A minibinder for a TerB family protein from Spirosoma

A tryptophan sat near the C-terminal end of the target, in a helical patch that mixed hydrophobic side chains with long, positively charged arginines. The target was a TerB family tellurite resistance protein from Spirosoma, possibly a single domain of it, and the binder was a 74-residue miniprotein. All structures and binding outcomes here were computational estimates, and none was measured.

Target sequence: MYSPEISLGFGSIVYALSKLDGHVQKEETQIAQFLLSEGPHSALALSGYFLRESVQESAEDAYAFGMRRLIDKRAELTERTKRRFVTILLRVARSHEGMSPAELLFIRTFWRDIQPL

Starting binder: NEEEEEEELEKFDVLISFVYFLSQSKAEEESESPEERRERIESLFRPRFRKMKEENGITVDEEEVLSFLWDVLN

Here is the predicted structure of the unmutated complex.
């Protein structure tokens, strides 16, 4: 189990993915809420997502915040956790219409950024 | 280490390119059993993987990528 800080950070990263095209879609919000609710410290993960949605934080700022939390707690990131995180992102990106090129690039970037952690 | 990171990135590139392909095709069979769905997806994946392996010289293990793909799709 990883600390609340990781859950908060990952919620922010899921929001960043949802915000890429400037508009968070209802289907993305629904699957994000479901998937984040299954993880540890779900209240914080949901806060990381929905507080940012409420103030319309940029995808860039949300990603940076989220990654900072993961970096600060990198000793807790197992390969299983990294794989689960990227699986969640892929499931959110596939939740409605087909995956966009921007979502593809975002998720590839995330996978690259977490490999050294 | 650096070699392990490069291998993981290569595996993911193969995986995500196929996930993207599936997302563009919208060929979901609504009456499929779980076994039929698995067979259909594997029949789409394996030829594409093998062509990619020949053209790009990738060294990643086909079964490892397929296992990861299955986690993503289910």
């Amino acid at each position: 189990m990883y600390s609340p800080e990781i859950s908060l950070g990952f919620g922010s990263i899921v929001y960043a993915l949802s915000k890429l095209d400037g508009h968070v879609q209802k289907e993305e919000t629904q699957i994000a809420q479901f998937l984040l609710s299954e993880g540890p410290h779900s209240a914080l993960a949901l806060s990381g997502y929905f507080l940012r949605e409420s103030v319309q934080e940029s995808a860039e700022d949300a990603y940076a915040f989220g990654m900072r939390r993961l970096i600060d707690k990198r000793a807790e990131l197992t390969e299983r956790t990294k794989r689960r995180f990227v699986t969640i992102l892929l499931r959110v990106a596939r939740s409605h219409e087909g995956m966009s090129p921007a979502e593809l690039l975002f998720i590839r970037t995330f996978w690259r950024d977490i490999q050294p952690l | 280490n650096e070699e392990e990171e490069e291998e993981e990135l290569e595996k993911f590139d193969v995986l995500i390119s196929f996930v993207y392909f599936l997302s563009q095709s919208k060929a979901e069979e609504e009456s499929e059993s779980p076994e039929e769905r698995r067979e259909r997806i594997e029949s789409l994946f394996r030829p594409r993987f093998r062509k990619m392996k020949e053209e790009n010289g990738i060294t990643v293990d086909e079964e490892e990528v397929l296992s990861f793909l299955w986690d993503v799709l289910n």

The binder met that tryptophan, W111, and its surroundings with helices 1 and 3. A script chose the changes, building each variant on the incumbent, the best design so far, and the two were then compared. Below, changed positions always belong to the binder.

Making D13Y sent predicted binding sharply down. D13, on helix 1, had formed a salt bridge with target R108, and the variant could not be placed reliably on the target. Neutral, bulky tyrosine cannot replace that charge pairing, which may explain the loss.

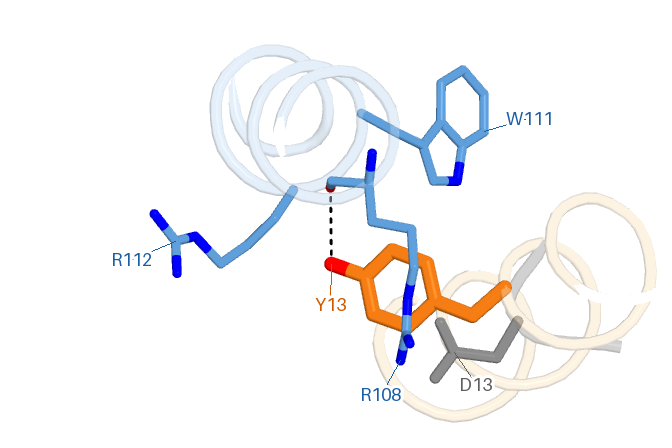
D13Y beside target R108, W111 and R112, with the old side chain gray, the new one orange and target residues blue. The close-ups each come from a single predicted structure, whose polar contacts are dashed; a bond that most other predictions lack is treated as absent in the text.

When it came to V72D, modelled binding got much worse. V72, on helix 3, had rested against target T87 and L90, and aspartate left no dependable binding mode. Pressing a carboxylate against leucine probably cost it water without supplying a partner.

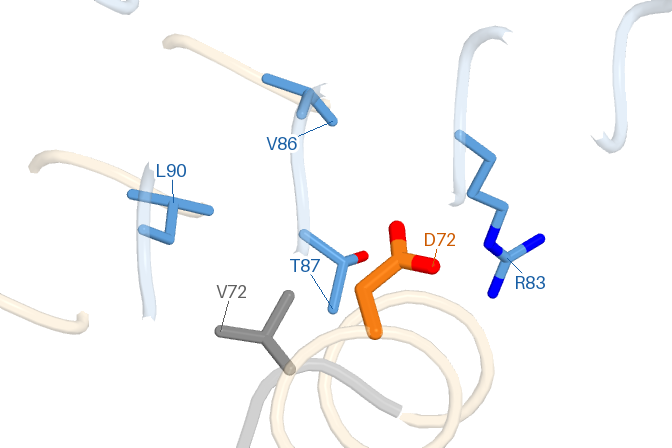
V72D laid onto the earlier design's pose, near target V86, T87 and L90.

With E5M in place, the target was predicted to be engaged less well than by the incumbent. Methionine touched target Q115 and P116, just as glutamate had. Elsewhere, binder E8 gained a salt bridge with target R83, but binder F12 lost target L90 and I107, and binder I16 lost target L104. Those hydrophobic losses may have outweighed the gains.

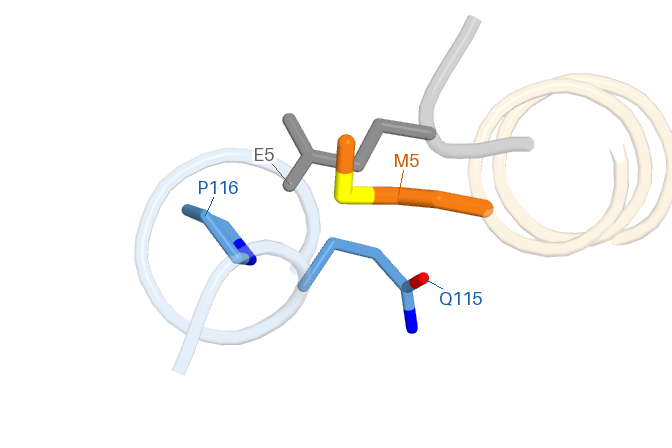
E5M beside target Q115 and P116.

For Y20F/F68Y/V72D, the computed outlook was strongly negative, with no trustworthy complex. Y20 had lain against target M99 and L104, and F68 against R83, V86 and W111. Because V72D had been so damaging alone, this said little about either aromatic swap.

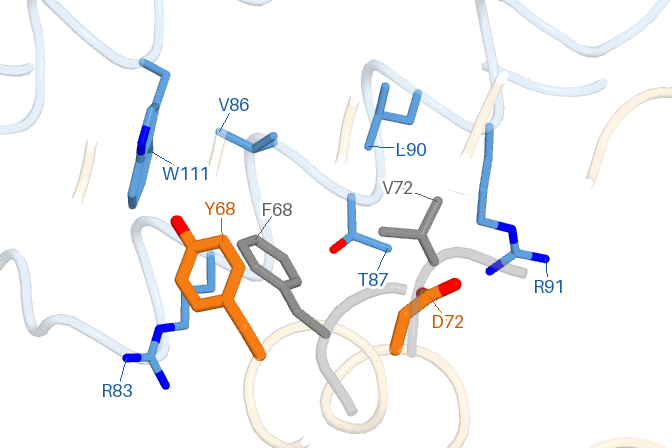
F68Y/V72D near target R83, V86, T87, L90 and W111.

If L73P were made, the prediction ran, binding would be badly compromised. L73 had only grazed target R94, yet the variant's position became uncertain. Proline lacks the backbone NH that a helix needs, so it may have distorted the end of helix 3.

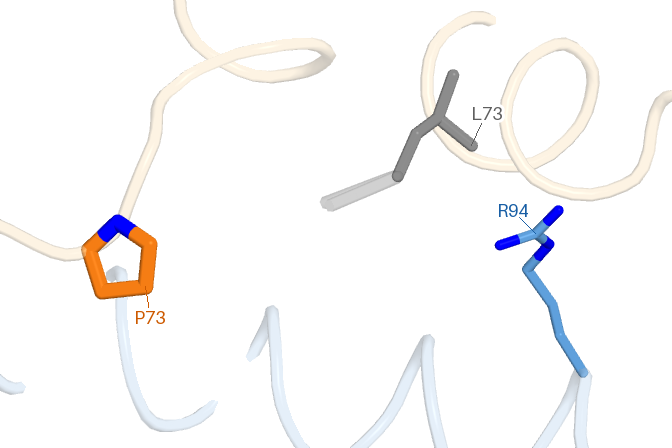
L73P laid onto the earlier design's pose, near target R94.

A note on S23F: predicted binding went down. Serine had nestled against target G98 and M99, hydrogen bonding to the M99 backbone. Phenylalanine reached R94 and M99 but could not make that bond, and neighbouring binder Q24 lost its own bond to the same backbone. The ring seemed a poor fit beside this loop.

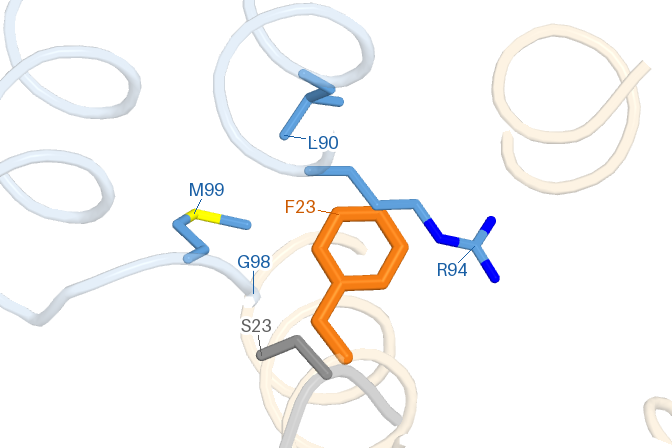
S23F among target L90, R94, G98 and M99.

Making F12A lowered expected binding steeply. From helix 1, F12 had spanned target V86, L90, I107, R108 and W111, whereas alanine reached only W111. Binder F68 also lost V86 and W111. A methyl group probably left the middle of the hydrophobic patch underfilled.

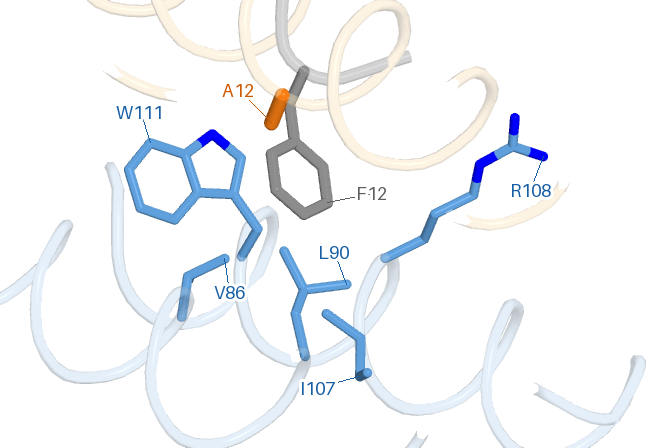
F12A facing target V86, L90, I107, R108 and W111.

As for E5V/F12Y/L73S, predicted binding got far worse, and no convincing arrangement emerged. Tyrosine may have brought a hydroxyl into the greasy surroundings of F12, but its effect could not be separated from the changes beside target Q115 and R94.

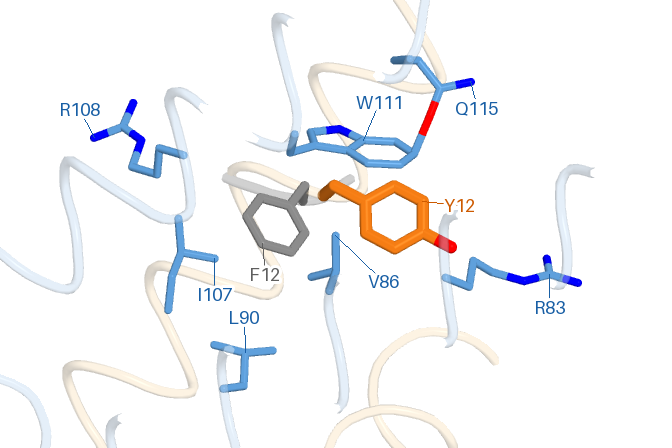
F12Y near target V86, L90, I107, R108 and W111.

With F12L in place, the modelled binder engaged the target far less well than the incumbent. Leucine kept target V86, R108 and W111 but missed L90 and I107, both of which binder I16 also lost. In this background, the smaller side chain apparently left too much of the patch uncovered.

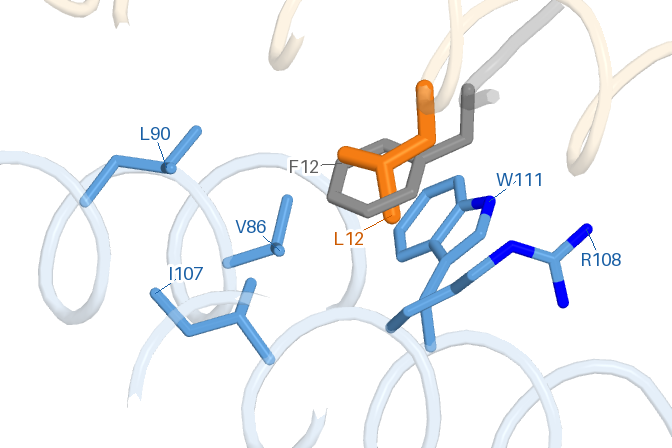
F12L facing target V86, L90, I107, R108 and W111.

The computed outlook for F68W was strongly positive. Tryptophan kept phenylalanine's contacts with target R83, V86 and W111 and added a hydrogen bond to T87. Its broad ring carries an NH donor, which plausibly suited a spot where hydrophobic surface bordered a threonine. This variant became the incumbent.

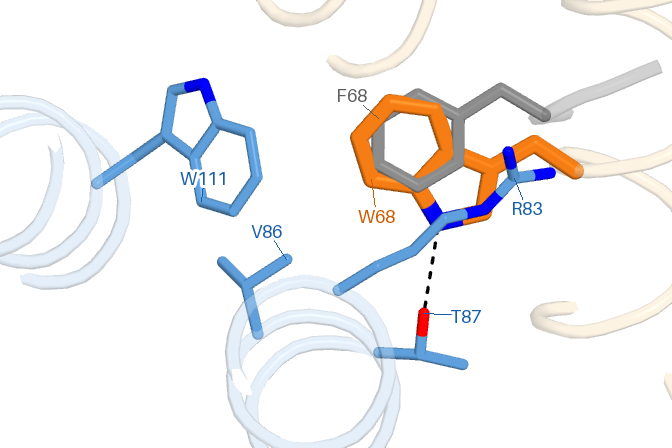
F68W among target R83, V86, T87 and W111.

If L9M/F12L/V19L were added, binding would probably be improved, according to the prediction. M9 kept target W111 and R112 while trading Q115 for R108. L12 touched I107, R108 and W111, giving up V86 and L90, and L19 reached L90 and M99 where valine had met R94. F12L had been very costly earlier, so W68 or the longer L19 may have compensated by covering nearby surface. No single change could take the credit, and all three joined W68 in the new incumbent.

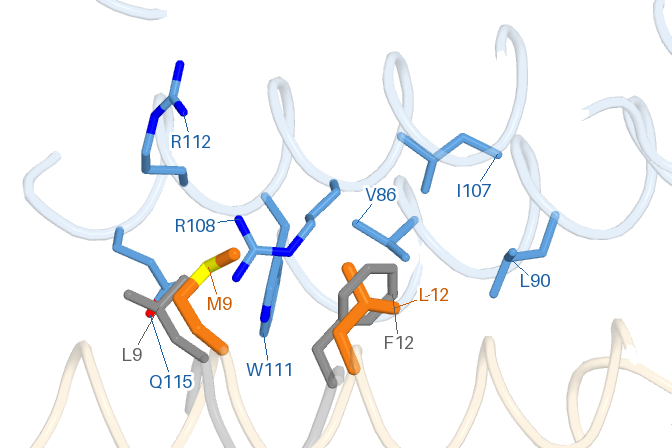
L9M/F12L near target I107, R108, W111 and R112.

On E5L/L12A/S67A, the finding was a large drop in predicted binding. L5 still touched target Q115 and A67 still skimmed R83, but A12 lost I107 and R108, keeping only W111. The resemblance to F12A made position 12 the likeliest cause, though it was not isolated here.

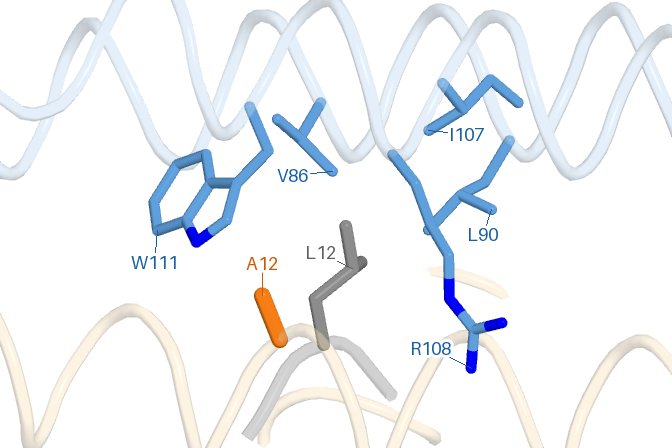
L12A facing target I107, R108 and W111.

Making E5R/I16L/N74S left expected binding about level, and the incumbent stayed. Position 5 moved from target Q115 to P116, L16 kept L104 and added R108, and S74 remained marginal beside R91. Binder L12 meanwhile lost R108, so small gains and losses may have cancelled.

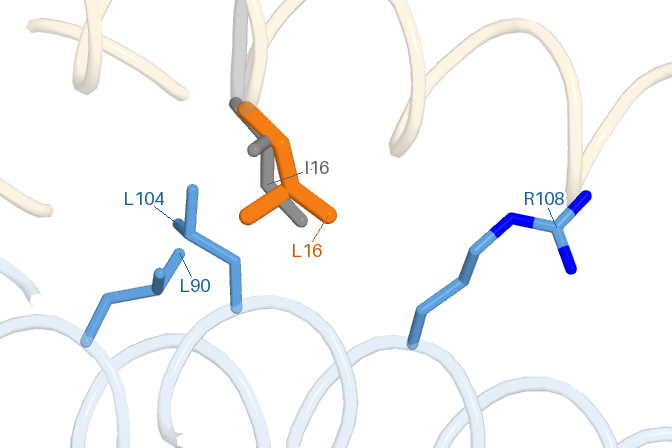
I16L near target L90, L104 and R108.

When it came to Y20W, modelled binding stayed roughly where it was. Tryptophan kept tyrosine's contact with target L104 and also reached P101. Either aromatic seemed adequate, and the change was not kept.

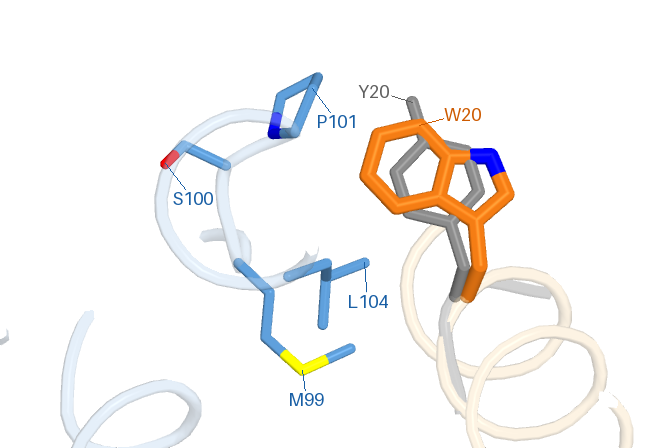
Y20W beside target M99, S100, P101 and L104.

With S67A in place, the target was predicted to be engaged about as well as by the incumbent, which remained. Both side chains only brushed target R83, so the hydroxyl appeared dispensable. This also made S67A an unlikely cause of the drop with E5L/L12A/S67A.

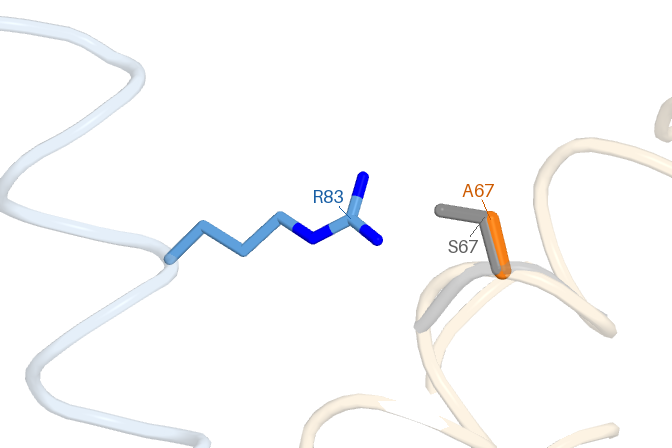
S67A near target R83.

For L73K, the computed outlook was negative. Leucine had made little contact with target R94, but lysine put a positive charge close to that arginine. Repulsion was the natural explanation.

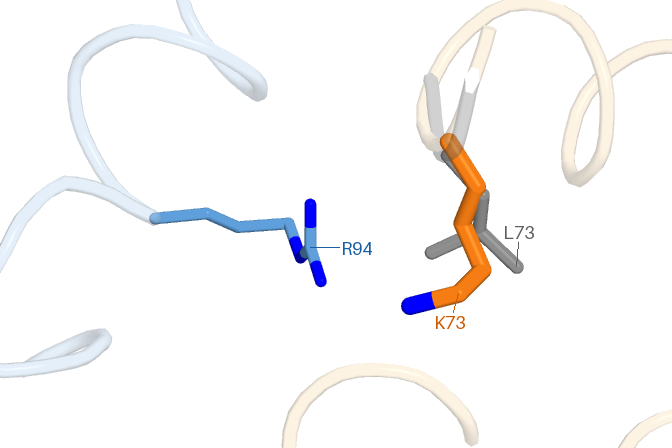
L73K beside target R94.

If E2K were made, predicted binding would be essentially untouched. Neither side chain held a lasting contact with the target, which probably explained why reversing the charge mattered so little. The incumbent stood.

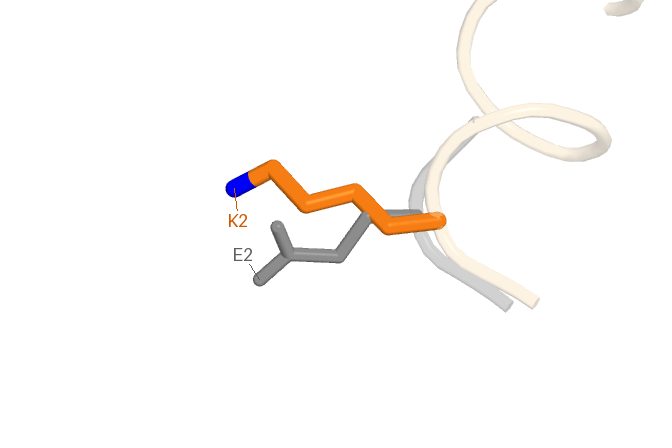
E2K, with no target residue close enough to be drawn.

A note on E64D/W68K/V72Y: predicted binding fell a long way, and the binder could not be placed with any certainty. E64 had been peripheral to target R83. Lysine removed the W68 ring and its bond to T87 while putting positive charge near R83, and tyrosine may have been too large where V72 had met L90. The blame could not be divided.

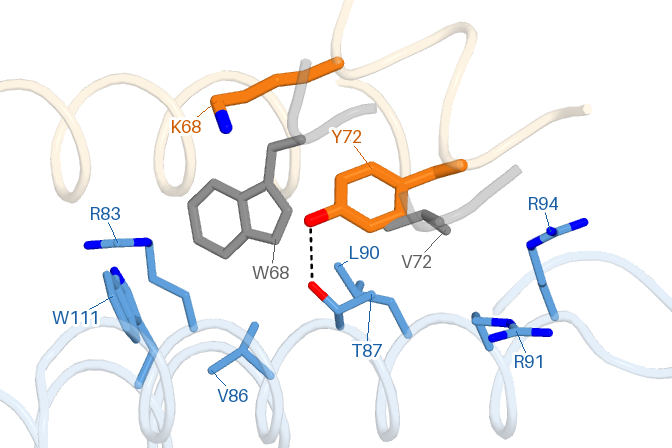
W68K/V72Y near target R83, V86, T87, L90 and W111.

The best design overall was L9M/F12L/V19L/F68W, predicted to bind far better than the starting binder, with a confidently modelled interface.

Final binder: NEEEEEEEMEKLDVLISFLYFLSQSKAEEESESPEERRERIESLFRPRFRKMKEENGITVDEEEVLSWLWDVLN

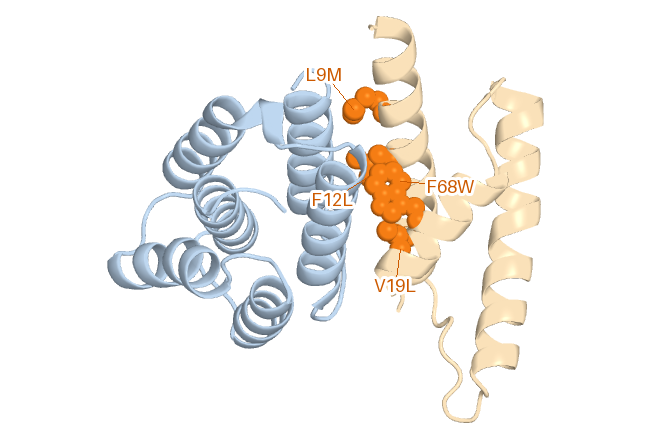
The whole final complex, with the target pale blue, the binder pale orange and side chains that differ from the start as orange spheres.

The predictions favored a binder that covered the hydrophobic patch around target W111 and offered acids to the flanking arginines. The clearest single gain was tryptophan at binder position 68, lying against target R83, V86 and W111 and hydrogen bonding to T87. Position 12 needed a substantial hydrophobic side chain facing I107, R108 and W111. Phenylalanine served at the start, while leucine was favored only in the company of M9, L19 and W68.

Around that core, binder L15, L19 and V72 covered target L90, binder I16 and Y20 covered L104, and binder M9 lay along R108, W111 and R112. Binder D13 paired with target R108 and binder D71 with R83, although D71 was never varied. Positions 2 and 67 tolerated the changes tried, and position 20 accepted tryptophan.

The predictions argued against alanine at 12, trading the acid at 13 for tyrosine, an acid at 72 against target L90, and proline or lysine at 73. They also preferred glutamate to methionine at 5, and small, hydrogen-bonding serine to a bulky ring at 23, beside the target's M99 loop.